User: The target is Novel toxin 15 domain-containing protein, from Schumannella.

Target sequence: MLHSSATAAPVKRLVADTGSETVRRAPHFDVQFKLGKGHDQIEFERQLAGQQAGMNELSIHDFLTNRDGYLARGGRDPAGDIAQEAARKEALIAKTEELRVGGLSRAEAKAQAEEWMTTQAALHNPDQIAGGFADRITDMGDRNINSSIGSQWRTRIGVLDDHIRTFAEGLSEAERKAIRMNVSLLP

Starting binder: MKELKDMTKEELIDLLYEIGNGTFAAYLEYFIKEIRDPDGLTDEEKEAYEKLQKEYSEYMAEVNAVLGQ

Predicted starting complex, target first:
Amino acid sequence: MLHSSATAAPVKRLVADTGSETVRRAPHFDVQFKLGKGHDQIEFERQLAGQQAGMNELSIHDFLTNRDGYLARGGRDPAGDIAQEAARKEALIAKTEELRVGGLSRAEAKAQAEEWMTTQAALHNPDQIAGGFADRITDMGDRNINSSIGSQWRTRIGVLDDHIRTFAEGLSEAERKAIRMNVSLLP
Amino acid sequence: MKELKDMTKEELIDLLYEIGNGTFAAYLEYFIKEIRDPDGLTDEEKEAYEKLQKEYSEYMAEVNAVLGQ
């Protein structure tokens, strides 16, 4: 069976009303992470998936702009601390209410929510070192796993950064703003 | 020069990156050409592109093997 397409030439123009499937992406790049000793694998995979999703929403332009800012400061934007504190307060209130509705007294619910909060970090997705916006907090998660992933970025981000910068050198400014990251963060 | 067994993970990653950098640059020339014009590569160019893609993927698999240790 041969493909006969004699009349298919201008079909593109006849069907041009939706283009949501045409998001262009950078060359695919895998970043391997390591599960820390004693860390819960399900939570580790969940946090990596969150950073992956957040990173893949970034344009090349935004990733590089945020990376340049991080490098120029020599670290995190301290405005991120304000965003994280706000997120922690909201999460504490929500957790307390969840526990109270679940049957605990107000005092018991607050005490248990506060204990839970000692194990949690407000998650940048992705981390600022990895090109994340300082004010984008998307979830709470295990604090030790979050710290481990953040620490592992130090040896991994340089190769990714160089990969994206080399790609961006071949692009117009308009292309950098339209094309998104394309990473897999592997557990 | 250090022996491989004495290198940190960071040093091994840097070494692997240096080895793969030329392959990546060549791969990008085809990648960008194709992203701008999906039908723009000749059969010869597609063959070269596939070879470079394979070489780059093998390099990245080695990088990831080191990182996963």

Reply: All structures and outcomes here come from predictions and their interface scores, not from measurements.

User: What happens when binder Glu10 goes to Asp and Arg36 to Lys, both in helix 1?

Reply: Predicted binding is reduced. Glu10 has no steady contact, while Arg36 forms a salt bridge with target Glu175 and hydrogen-bonds to the Gly170 backbone. Lysine may struggle to do both, but the mutant cannot be placed reliably, and neither edit is isolated.

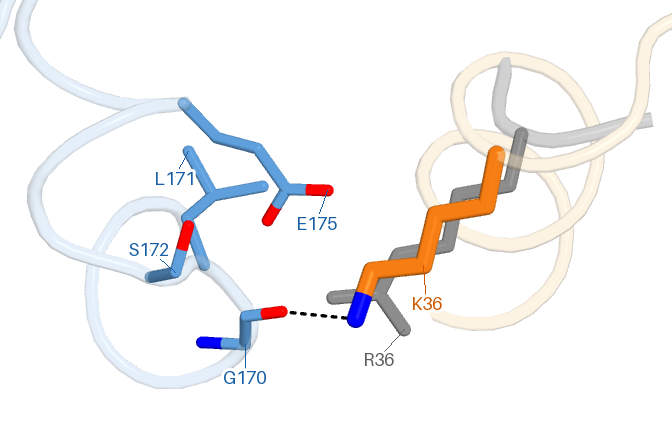
Arg36 to Lys near target Gly170 and Glu175, with the old side chain gray, the new one orange and target residues blue. Here and below, any dashes link polar atoms that lie close in one sampled model; a bond that most other predictions lack is treated as absent in the text.

User: What about Arg36 to Gln, with Leu67 to Phe in helix 2?

Reply: This mutant is far inferior by the score, and its placement is uncertain. Glutamine lacks the charge that pairs with target Glu175, and phenylalanine replaces a leucine resting on target Arg156. Either edit could be responsible.

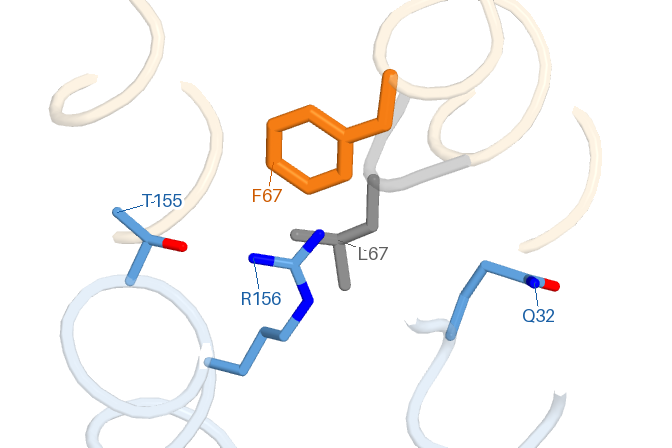
Leu67 to Phe, overlaid on the earlier pose, near target Gln32, Thr155 and Arg156.

User: And Asn64 to Phe, in helix 2?

Reply: Predicted binding is essentially unchanged, so the starting binder remains the working design. Asparagine touches target Asp30 and Gln32, hydrogen-bonding to the latter's backbone. Phenylalanine instead meets the target's nonpolar Phe29, Val31 and Val159. Meanwhile, binder Tyr17 and Leu67 lose their packing on target Asp162 and Arg156, respectively, so gains and losses may cancel.

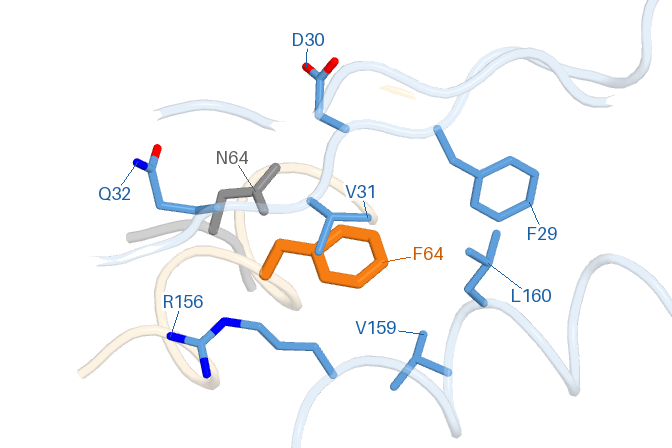
Asn64 to Phe among target Phe29, Val31, Gln32 and Val159.

User: What does Ile35 to Val do in helix 1?

Reply: It is expected to hurt greatly. Isoleucine lies against target Arg24, and valine, one carbon smaller, may fall short. With no dependable model of the mutant complex, that remains an inference.

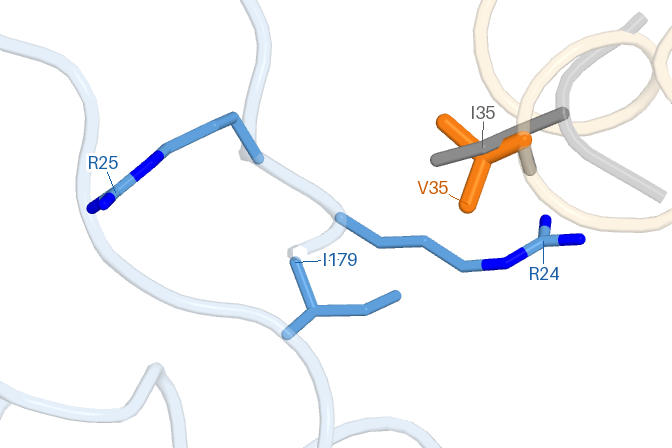
Ile35 to Val near target Arg24, Arg25 and Ile179.

User: How about Phe24 to Asp, in the same helix?

Reply: The modelled interaction gets much weaker, with no clear binding arrangement. The original ring covers target His163 and Thr166. A small, charged aspartate probably sacrifices that packing and is costly to bury.

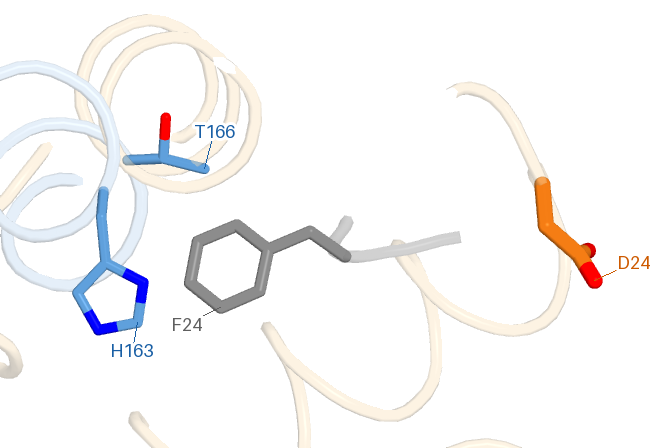
Phe24 to Asp, overlaid on the earlier pose, beside target His163 and Thr166.

User: What if helix 1 takes Ala25 to Arg and Ile35 to Leu together?

Reply: Predicted binding is greatly improved, and this mutant becomes the working design. Where alanine has no steady contact, Arg25 lies against target Thr166 and forms a salt bridge with Glu169. Leu35 keeps the packing on target Arg24, hydrogen-bonds to it through the binder backbone, and also reaches target Ile179. Charge pairing and a closer nonpolar fit may both contribute, but their shares cannot be separated.

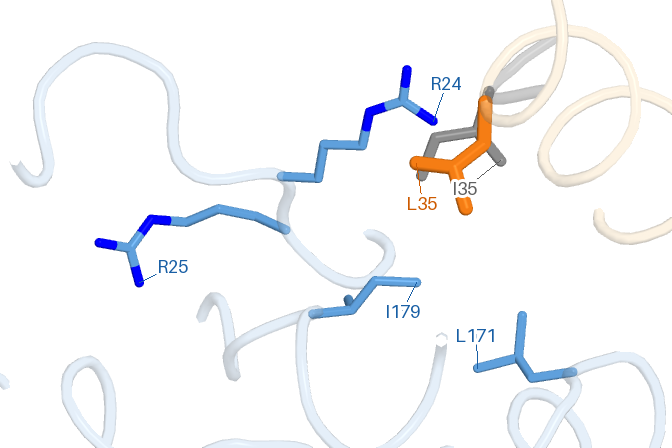
Ile35 to Leu near target Arg24, Leu171 and Ile179.

User: How does Leu67 to Trp fare?

Reply: It is superior by the score and is carried forward. Tryptophan preserves leucine's packing and backbone hydrogen bond with target Arg156. Its broad ring also reaches target Phe29, Val31 and Val159, and it hydrogen-bonds to the Thr155 backbone. A large nonpolar surface with a hydrogen-bond donor seems to suit this patch. Elsewhere, binder Tyr17 gains contact with target Val159, while binder Asn64 loses contact with target Val31.

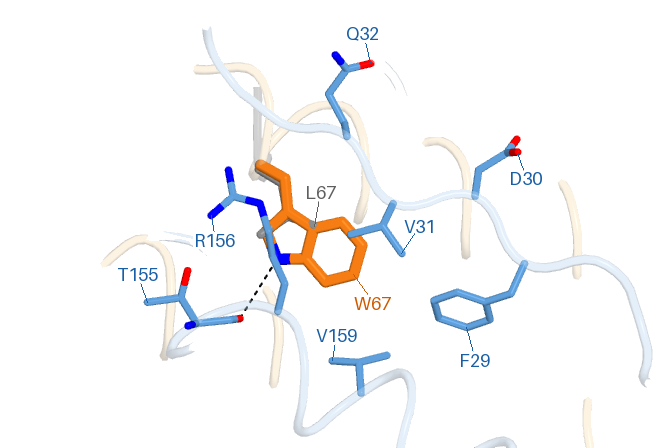
Leu67 to Trp among target Phe29, Val31, Thr155, Arg156 and Val159.

User: With Trp67 in place, what does Asn64 to Phe do?

Reply: Now it is expected to hurt, so Asn64 stays. Phenylalanine still touches target Asp30 and Gln32 and adds Leu186, but gives up asparagine's hydrogen bonds to the Asp30 and Gln32 backbone. Target Val159 also loses binder Trp67 while gaining binder Ile13. Tryptophan may already fill the nonpolar patch that compensates for this edit in the starting binder.

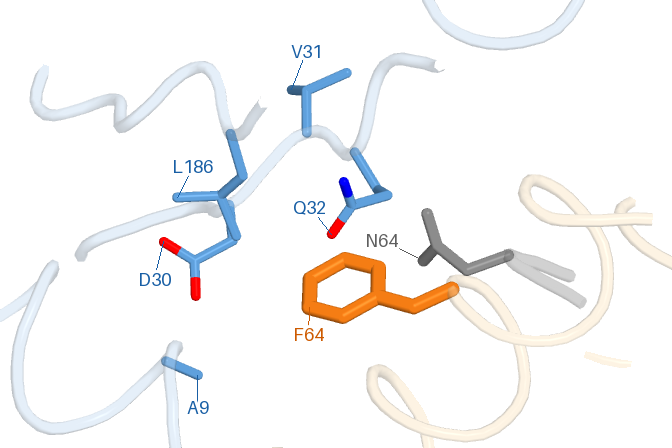
Asn64 to Phe near target Asp30, Gln32 and Leu186.

User: And Gln69 to Ala, in the binder's tail?

Reply: The score barely moves, and the working design keeps glutamine. Both residues hydrogen-bond to target Lys34 through their own backbone, which probably makes the side chain dispensable.

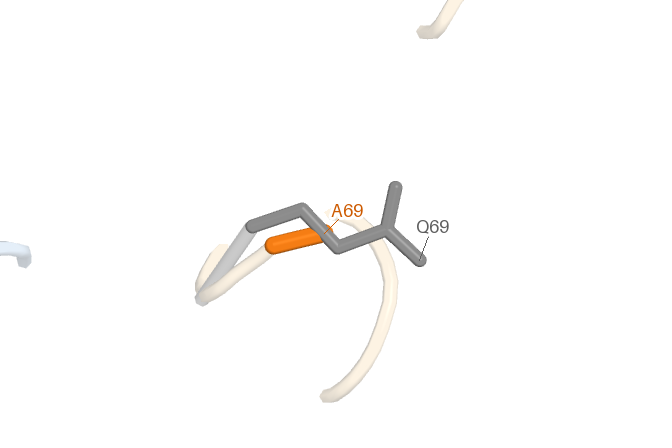
Gln69 to Ala, with no target residue close enough to draw.

User: What about Phe31 to Pro in helix 1, together with Trp67 to Leu?

Reply: Predicted binding is sharply reduced, and no trustworthy pose emerges. The edits remove one ring from target Ala26, Pro27 and Phe167, and another from the patch around target Phe29 and Val159. Proline can also disrupt a helix, though the blame cannot be assigned to either edit alone.

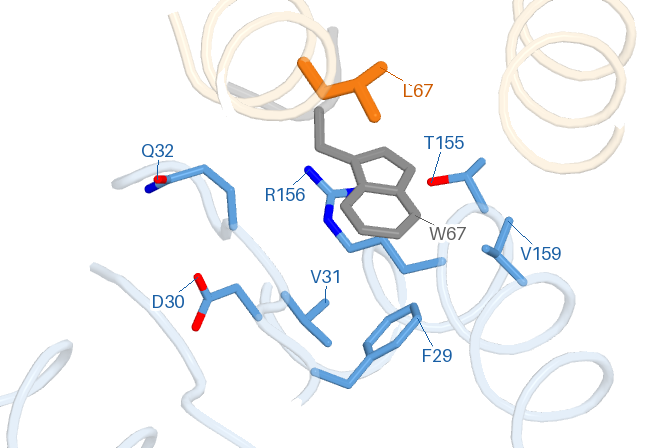
Trp67 to Leu, overlaid on the earlier pose, near target Phe29, Val31, Arg156 and Val159.

User: What does Phe31 to Leu do by itself?

Reply: The modelled interaction gets far weaker. Leucine still touches target Pro27 and Phe167 but loses Ala26. Being nonpolar is apparently insufficient here, and the flat ring may fit better.

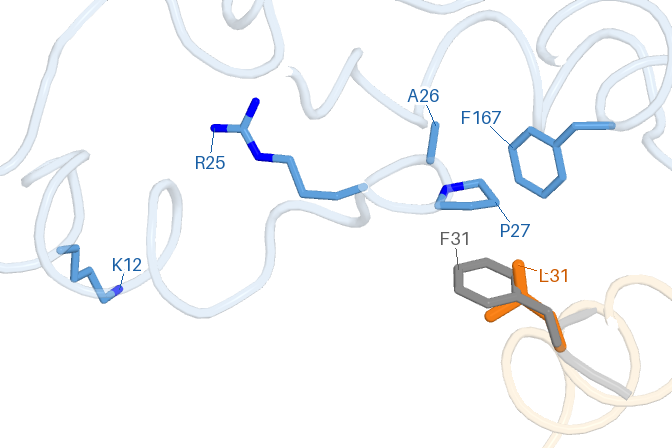
Phe31 to Leu beside target Ala26, Pro27 and Phe167.

User: And Phe31 to Val?

Reply: This is inferior by the score too, so Phe31 remains. Valine retains only target Pro27, and binder Tyr17 loses target Val159. That again suggests the ring matters, although the contacts do not explain why valine costs less than leucine.

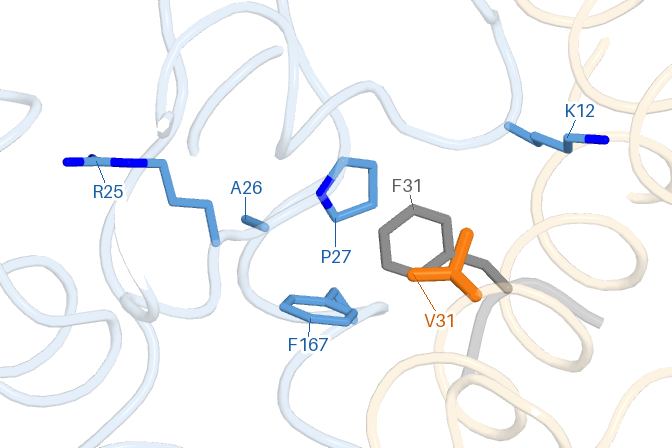
Phe31 to Val beside target Ala26, Pro27 and Phe167.

User: How does Glu10 to Thr compare?

Reply: Predicted binding is about the same, and the edit is left out. In the working design, Glu10 touches target Thr155. Threonine has no steady partner, and binder Tyr17 slips off target Val159, so these contacts appear to contribute little.

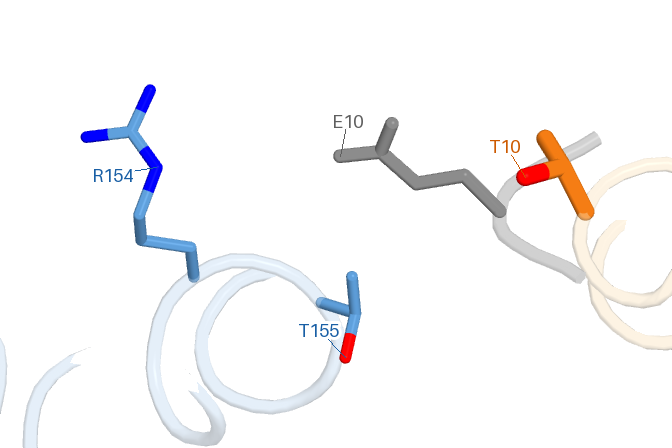
Glu10 to Thr near target Arg154 and Thr155.

User: What happens with Tyr17 to His, in helix 1?

Reply: It is expected to help, and it joins the working design. Tyrosine rests on target Val159, Asp162 and His163. Histidine gives up the His163 contact but keeps the others and adds a hydrogen bond to Asp162. Its smaller ring may position a donor better for that carboxylate.

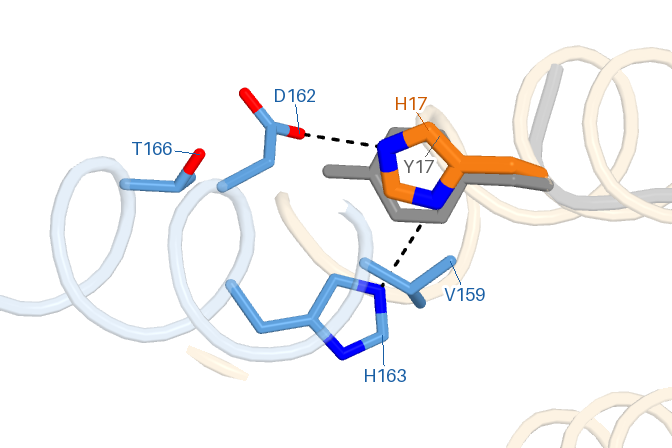
Tyr17 to His near target Val159, Asp162 and His163.

User: What about binder Arg25 to Met?

Reply: The modelled interaction gets weaker, so arginine is retained. Neutral methionine loses the salt bridge with target Glu169 and only grazes Thr166. This suggests that arginine contributes to the earlier paired gain, through charge, packing or both.

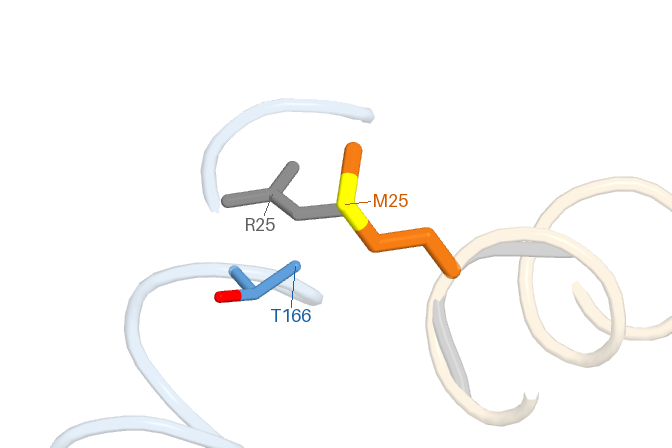
Arg25 to Met beside target Thr166, with the old binder overlaid on the new pose.

User: And Gln69 to Arg?

Reply: Predicted binding is effectively unchanged, and glutamine stays. As with alanine, the binder backbone keeps its hydrogen bond to target Lys34, and the new side chain adds no contact.

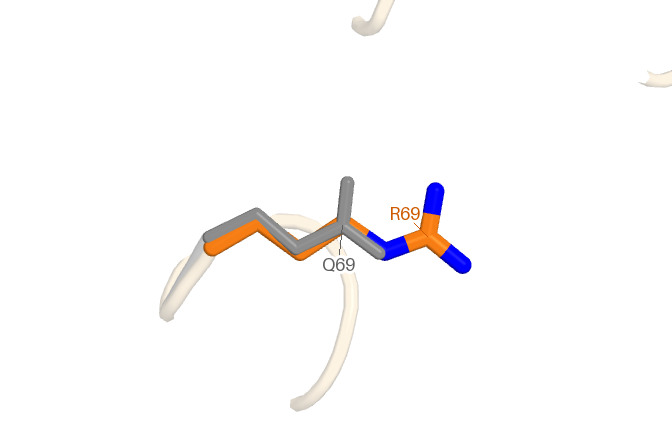
Gln69 to Arg, with no target residue near enough to show.

User: Which design comes out best overall?

Reply: It is the working design carrying Tyr17 to His, Ala25 to Arg, Ile35 to Leu and Leu67 to Trp. It is far superior to the start by the score, with a confidently predicted interface.

Its sequence: MKELKDMTKEELIDLLHEIGNGTFRAYLEYFIKELRDPDGLTDEEKEAYEKLQKEYSEYMAEVNAVWGQ

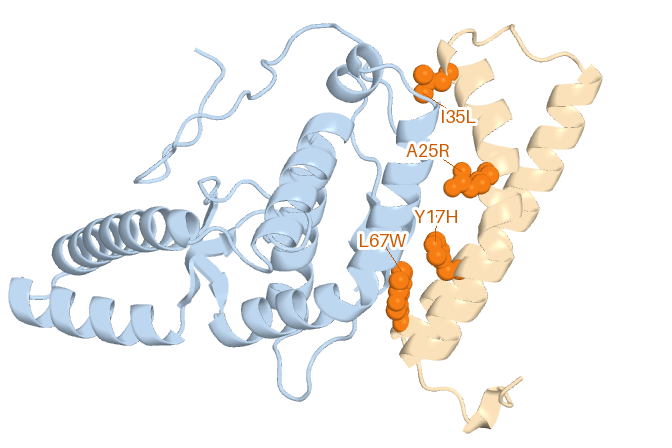
The whole final complex, with the target pale blue, the binder pale orange and side chains that differ from the start as orange spheres.

User: What does this target want from a binder?

Reply: The predictions favor well-fitted nonpolar side chains along binder helix 1: Phe24 against target His163 and Thr166, Phe31 against Ala26, Pro27 and Phe167, and Leu35 against Arg24 and Ile179. On helix 2, they favor Trp67 across target Phe29, Val31, Arg156 and Val159. Binder Tyr27, Leu28, Ile32, Tyr56 and Met60 also line the interface, but no edit tests them.

Around that core, the models favor matched polar partners: binder His17 with target Asp162, Arg25 with Glu169, and Asn64 with the backbone of Asp30 and Gln32. Binder Arg36 with target Glu175 probably belongs here too, though it changes only in paired edits.

The predictions argue against shrinking binder positions 31 or 35, putting aspartate at 24, trading Arg25 for methionine, or adding phenylalanine at 64 alongside Trp67. The side chain at 69 appears to matter little, and position 10 tolerates threonine.